User: The target is an integrase zinc-binding domain-containing protein from Elysia crispata, possibly just one domain: MPVSAADIAAETKKDPTLAGVLQFTQNGWPSYVDEENLKPYFQRKEELTVESGVLQWGLRVIIPQKFRQRMLQELYENHQGMNKTKAIARSYVYWPNLDRDIETYGKRM

The starting nanobody is: QVQLQESGGGLVQAGGSLRLSCAASGSISDFPLLGWYRQAPGKEREFVATIFKYGLTKYADSVKGRFTISRDNAKNTVYLQMNSLKPEDTAVYYCAVARLPRSLRAEDMDYWGQGTQVTVSS

Folding the sequences together gives this model.
């Protein structure tokens, strides 16, 4: 069953890292962050937006941890080869280490 | 390898409504971005509304609250419901898709429809 924007928004509020990113994006970021999980988002803070509770980096939808495995499965269902899968994923989704996760998933297939 | 065909344009009085449809042929599931753009005489083609693969939507400020974009994946069709129309909405409306969009700018779209005229009389 495909993941919807409503599902992503609901999970974003619960995700331990993204709940914080959401609040900082809406309310302002501190001068620095110490948490390693926040650093990729802090580095990109000027390009983060919130639309209907969904985080985006530019046009790419930020995917909560809970849905990443399902997203990887969906990406591989319709495509052959790791390089094509990376190109497609980069066109519409983001999470830290996305490329690594794509590679790891492909090797287990 | 997608073909896009708009329909539903026409002449309408200010305050009225129209519903545009964009029927796609070919595989639209690989396009993360589908949208509506418009071009008034003497102006550049401008962004109106977009719907992402997961149903997230964005709108130009000038149409927010009046226009609604939606998608029917089973019919491979995108819709634009236009309410409370104004003379300023008069334009040719185009459906467009992008596979690897860098922005919502018209120049970053990959495939375009032929356009449908919307004319809003005062």
């Amino acid at each position: 069953m495909p993941v919807s924007a409503a599902d992503i928004a609901a999970e974003t509020k619960k995700d331990p890292t993204l709940a914080g990113v959401l609040q900082f994006t809406q309310n302002g970021w501190p001068s620095y962050v110490d948490e390693e999980n926040l650093k990729p988002y802090f580095q990109r803070k000027e390009e983060l937006t919130v639309e209907s509770g969904v985080l985006q980096w530019g046009l790419r939808v930020i995917i909560p941890q809970k849905f990443r495995q399902r997203m990887l499965q969906e990406l591989y269902e319709n495509h052959q080869g790791m390089n094509k899968t990376k190109a497609i994923a980069r066109s519409y989704v983001y999470w830290p280490n996305l490329d690594r996760d794509i590679e790891t998933y492909g090797k287990r297939m | 390898q997608v073909q896009l065909q708009e329909s539903g344009g026409g002449l309408v009085q200010a305050g009225g409504s129209l519903r545009l449809s964009c029927a796609a042929s070919g595989s639209i599931s690989d396009f993360p971005l589908l949208g509506w753009y418009r071009q008034a005489p003497g102006k550049e083609r401008e962004f109106v509304a977009t719907i992402f693969k997961y149903g997230l939507t964005k709108y130009a400020d000038s149409v927010k609250g009046r226009f609604t974009i939606s998608r029917d994946n089973a019919k491979n069709t995108v819709y634009l419901q236009m309410n409370s129309l104004k003379p300023e909405d008069t334009a040719v409306y185009y459906c467009a898709v992008a596979r690897l969009p860098r922005s919502l700018r018209a120049e970053d779209m990959d495939y375009w429809g032929q356009g449908t005229q919307v004319t809003v009389s005062s």

Where do they meet?

Reply: The nanobody's three CDR loops contact target helix residues Ala5, Ile8, Met71 and Ser91, strand residues Glu51, Val54 and Gln56, and loop residues Leu59 and Tyr92. Numbering is sequential along each chain, without an antibody scheme. Every structure and effect here is predicted, and none is measured.

User: In the nanobody, CDR2's Tyr54 lies against target Ile8, Met71 and Tyr92, with a backbone hydrogen bond to Ala5. CDR3's Leu100 touches target Ser91. Is the target bound less tightly after Y54W and L100W?

Reply: Yes, less tightly, by prediction. No reliable placement emerges. Either tryptophan may be too bulky.

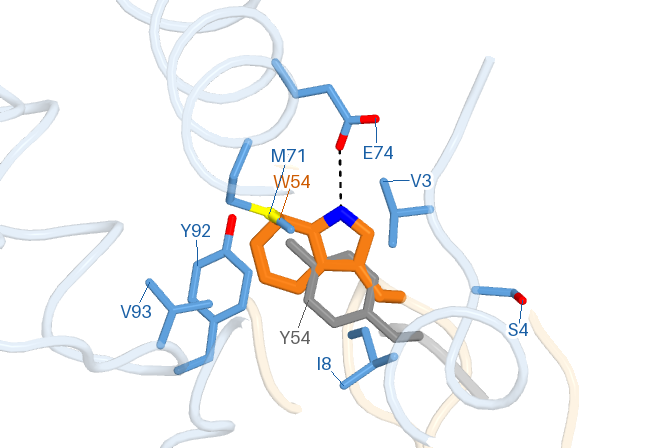
Y54W near target Ile8, Met71 and Tyr92, with the old side chain gray, the new orange and target residues blue. In every panel, a dashed line is a polar contact in that particular model; the text counts only contacts that most of the models share.

User: Would L100F with L104F be preferred? These CDR3 leucines contact target Ser91 and Leu59, respectively.

Reply: No, the starting design is predicted to bind better. The mutant's position is uncertain, so contacts cannot show which ring is unwelcome.

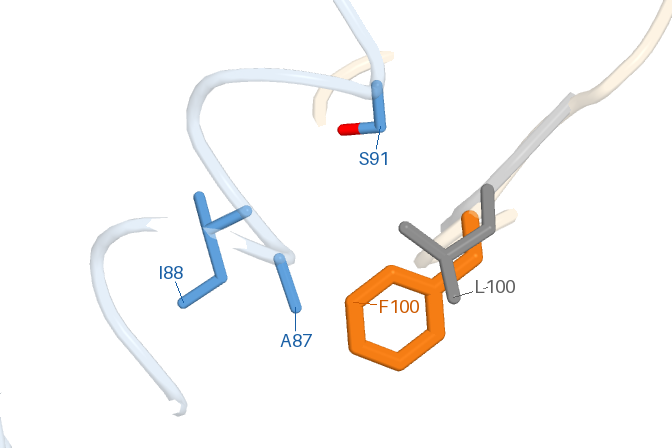
L100F beside target Ala87, Ile88 and Ser91.

User: CDR3's Ala106 makes no lasting target contact. Does A106D leave the target held more firmly?

Reply: No, about as firmly in the model, so it is not kept. Nanobody Leu56 gains contact with target Ala5, but Asp106 stays off the interface, probably explaining why its charge matters little.

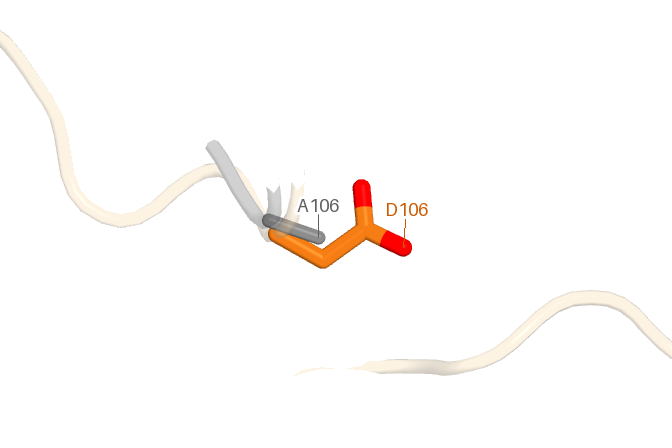
A106D, with no target residue close enough to draw.

User: CDR3's Arg99 has a backbone hydrogen bond with target Ser91, and Leu104 meets target Leu59. Is R99T with L104Y a gain-of-binding mutant?

Reply: No, it loses predicted binding and has no dependable pose. Threonine may alter the loop, or tyrosine may fit poorly against Leu59.

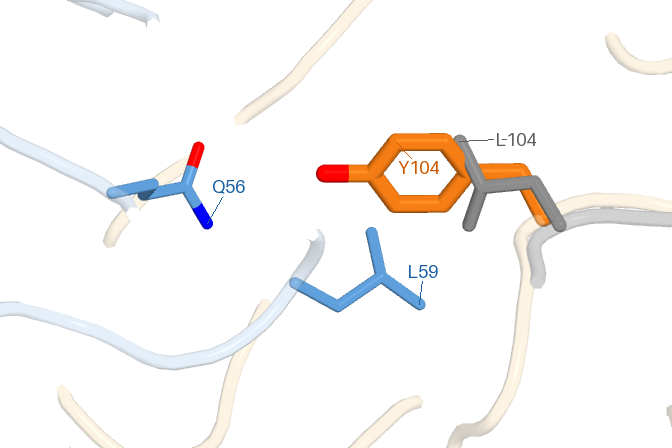
L104Y beside target Gln56 and Leu59.

User: Do I28L and Y54F strengthen the hold? CDR1's Ile28 has no steady contact, while Tyr54 sits among target Ile8, Met71 and Tyr92.

Reply: Yes, computed binding strengthens, making this the incumbent, the best so far. Phe54 keeps those contacts and the Ala5 hydrogen bond, adding target Ser4, Val61, Ile63 and Val93. Nanobody Leu56 also reaches Ala5, while Leu28 stays uninvolved. Losing the hydroxyl may let the ring settle into this hydrophobic pocket, though two changes came together.

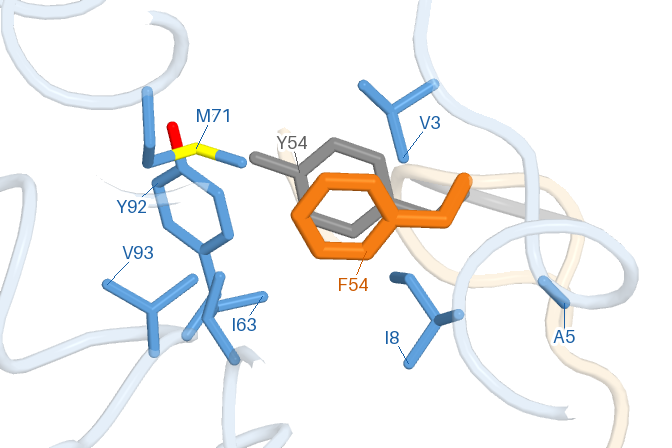
Y54F among target Ile8, Ile63, Met71, Tyr92 and Val93.

User: With Phe54 occupying that pocket, does F54S loosen binding?

Reply: Yes, predicted binding is far weaker, with no trustworthy pose. Small, polar serine presumably leaves the nonpolar pocket unfilled.

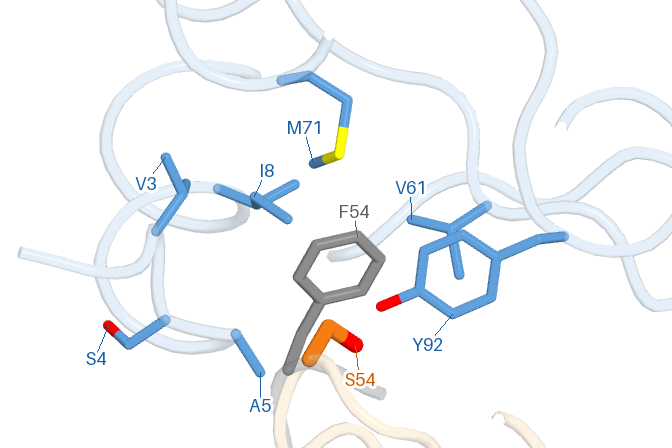
F54S near target Ile8, Val61, Met71 and Tyr92.

User: Would F54Y, returning a hydroxyl to that pocket-bound ring, be preferred over the incumbent?

Reply: No, the incumbent is expected to bind better. Tyr54 lacks the contacts with target Ser4, Val61 and Ile63, perhaps because burying a hydroxyl is costly. Since Leu28 remains, this isolates phenylalanine's advantage.

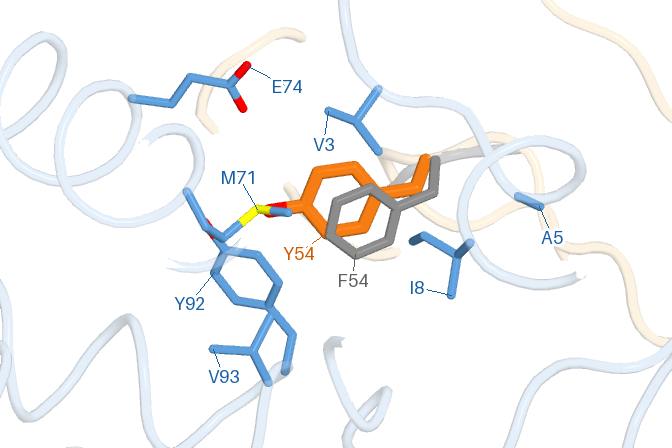
F54Y near target Ile8, Met71, Glu74 and Tyr92.

User: CDR2's Lys58 hydrogen-bonds to target Gln56, and Phe54 fills the pocket. Is binding firmer with F54W and K58V?

Reply: No, it is modelled as much less firm, without a credible placement. Tryptophan may overfill the pocket, and valine's side chain cannot hydrogen-bond. Either could account for it.

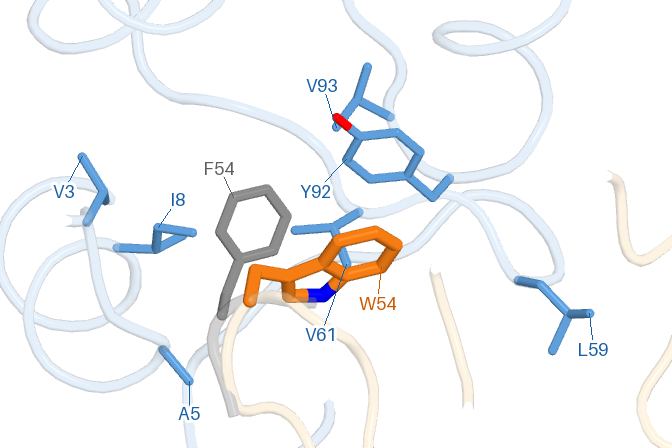
F54W laid onto the earlier design's pose, near target Ile8, Val61 and Tyr92.

User: CDR2's Lys53 rests against target Tyr92, and Leu104 against target Leu59. Do K53L and L104G count as a gain?

Reply: No, they bring a large predicted loss and an unresolved pose. Glycine removes a nonpolar side chain and may slacken CDR3, but losing the lysine could matter too.

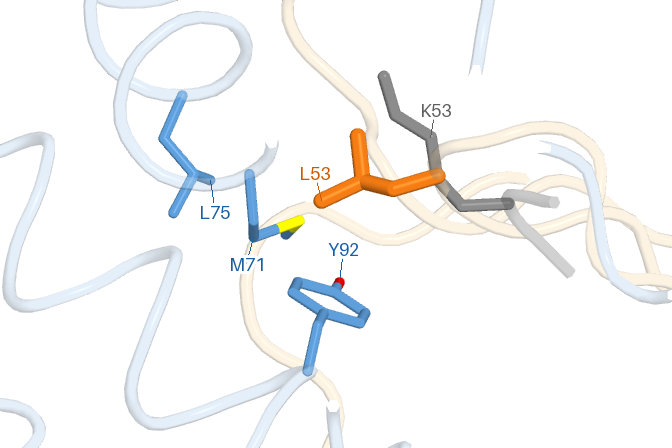
K53L near target Met71, Leu75 and Tyr92.

User: Does K53M alone, at that same Tyr92 contact, strengthen binding?

Reply: No, computed binding weakens. Met53 still touches Tyr92, but nanobody Leu100 loses target Ser91. Lysine's charged tip may matter, though the contacts don't show how.

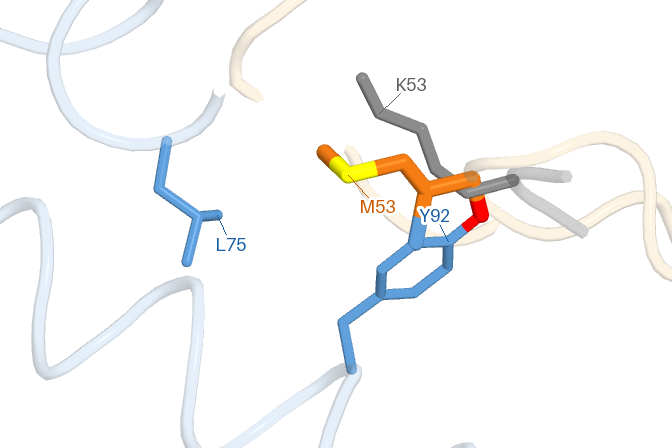
K53M beside target Leu75 and Tyr92.

User: Lys58 bonds to target Gln56, and CDR3's Arg102 grazes target Leu59. Is the hold looser after K58Q and R102L?

Reply: Yes, much looser in the prediction, and the pose is doubtful. Both changes remove positive charge, which might matter with target Glu51 near Lys58, but their effects cannot be separated.

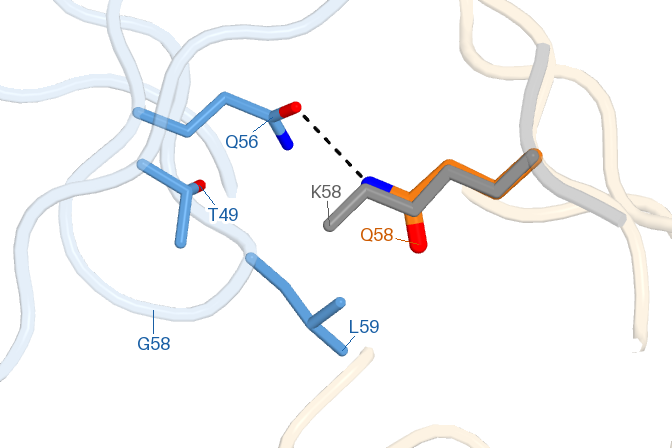
K58Q near target Thr49, Gln56 and Leu59.

User: CDR2's Phe52 leans on target Leu59. Would F52A be favored?

Reply: No, the prediction favors the incumbent for binding. Ala52 makes no steady contact, and is probably too short to reach Leu59.

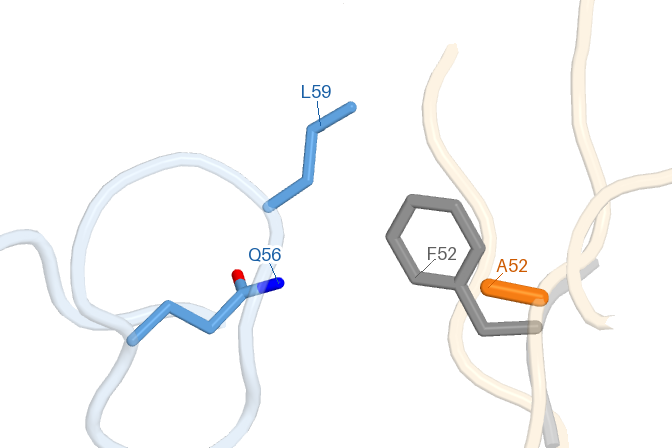
F52A near target Gln56 and Leu59.

User: CDR2's Thr57 brushes target Glu51, and CDR3's Pro101 brushes target Leu59 and Ser91. Do T57E and P101T give a firmer grip?

Reply: No, the expected grip is less firm, although Thr101 hydrogen-bonds to Ser91's backbone and nanobody Lys58 gains contact with Leu59. Glu57 still skims Glu51, so charge repulsion or the loss of proline's rigidity may outweigh those additions.

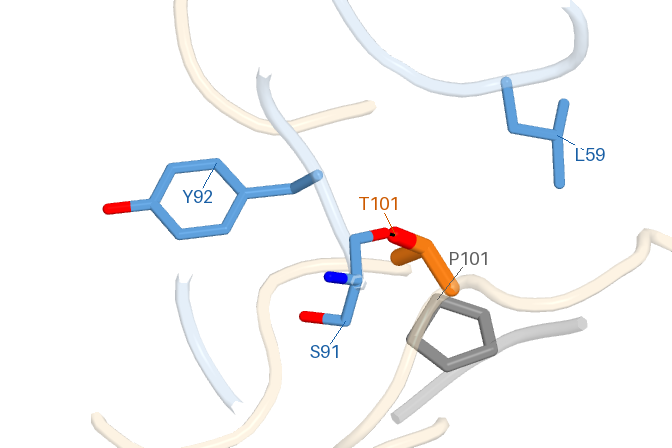
P101T beside target Leu59, Ser91 and Tyr92.

User: Lys53 contacts target Tyr92, and CDR2's Gly55 just reaches target Ala5. Is K53P with G55I a gain-of-binding mutant?

Reply: No, it loses heavily in predicted binding, with no convincing pose. Both changes restrict the backbone flanking Phe54 and could distort its loop.

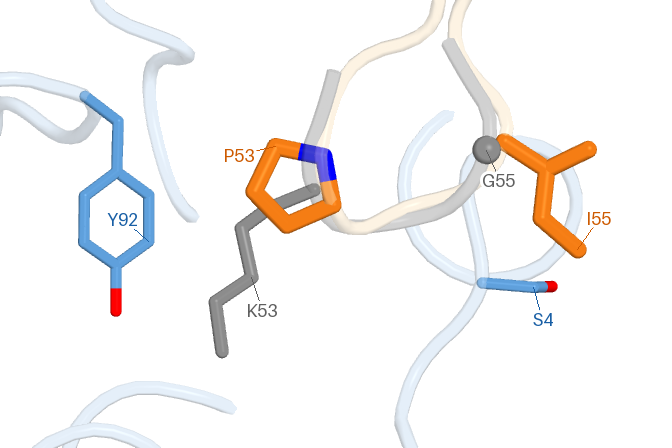
G55I and K53P laid onto the earlier design's pose, near target Ser4 and Tyr92.

User: CDR1's Pro32 also lies against target Tyr92. Does P32E strengthen binding when paired with G55L, at the glycine beside target Ala5?

Reply: No, modelled binding is far weaker and the placement unreliable. Glutamate puts charge at a nonpolar contact, and leucine may crowd the CDR2 turn. Neither is tested alone.

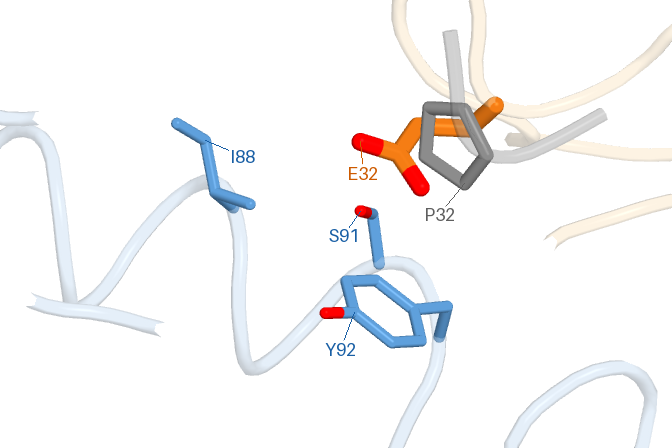
P32E near target Ile88, Ser91 and Tyr92.

User: Leu100 touches target Ser91, while Ala106 remains off the interface. Is the target bound less tightly after L100Y and A106D?

Reply: No, more tightly by prediction, and this becomes the incumbent. Tyr100 lies against Ser91, and Asp106 has no steady contact. A106D alone was neutral earlier, which points to the tyrosine, whose flat ring may cover this helix better. The earlier mutants with rings here each carried another interface change, which could explain their losses.

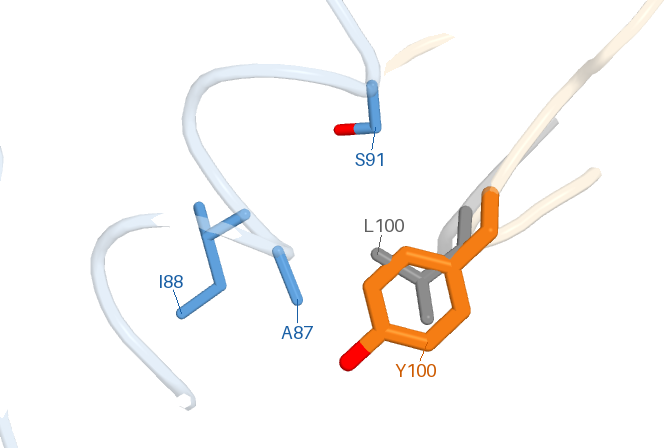
L100Y beside target Ala87, Ile88 and Ser91.

User: Would F52L, replacing the ring against target Leu59, be preferred over this incumbent?

Reply: Yes, it is predicted to bind better and is kept. Leu52 only grazes target Gln56 and Leu59, but nanobody Lys58 gains a salt bridge with target Glu51. Leucine may leave room for that pairing while retaining nonpolar bulk that alanine lacks.

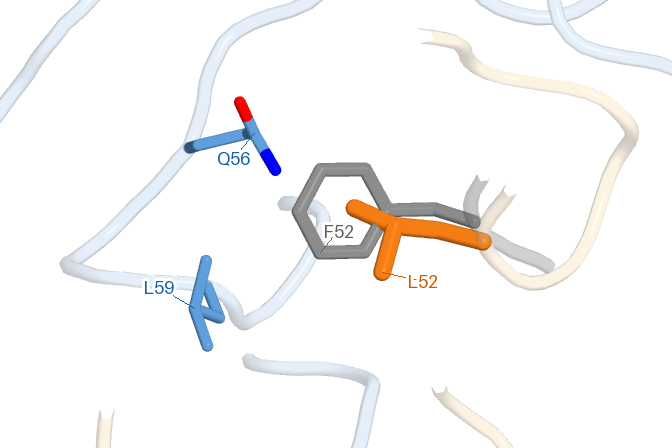
F52L beside target Gln56 and Leu59.

User: Which design is best overall?

Reply: That one, carrying I28L, F52L, Y54F, L100Y and A106D. Its predicted binding far exceeds the starting design's, though confidence in the interface is only moderate. Its sequence is: QVQLQESGGGLVQAGGSLRLSCAASGSLSDFPLLGWYRQAPGKEREFVATILKFGLTKYADSVKGRFTISRDNAKNTVYLQMNSLKPEDTAVYYCAVARYPRSLRDEDMDYWGQGTQVTVSS

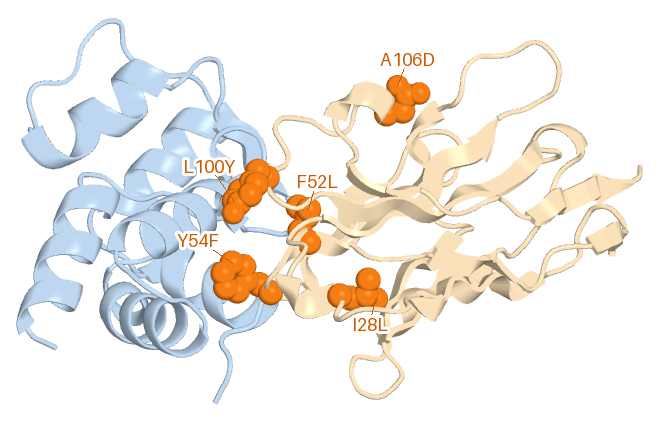
The final complex, with the target pale blue, the nanobody pale orange and side chains differing from the start as orange spheres.

User: What does this target want from a binder?

Reply: The predictions favor phenylalanine at nanobody position 54, filling the pocket of target Ile8, Val61, Ile63, Met71, Tyr92 and Val93 while its backbone bonds to Ala5. They favor medium-sized leucine at 52, lysine at 58 to engage target Glu51 and Gln56, and probably tyrosine at 100 against target Ala87 and Ser91.

The nanobody's supporting contacts are Pro32 and Lys53 on target Tyr92, Leu56 on the target's strand residues, and Pro101 and Leu104 on target Leu59.

The predictions disfavor serine or tyrosine at 54, alanine at 52 and methionine at 53. Tryptophan at 54 and replacements for Gly55, Lys58 or Leu104 also look worth avoiding, though that evidence comes only from paired changes.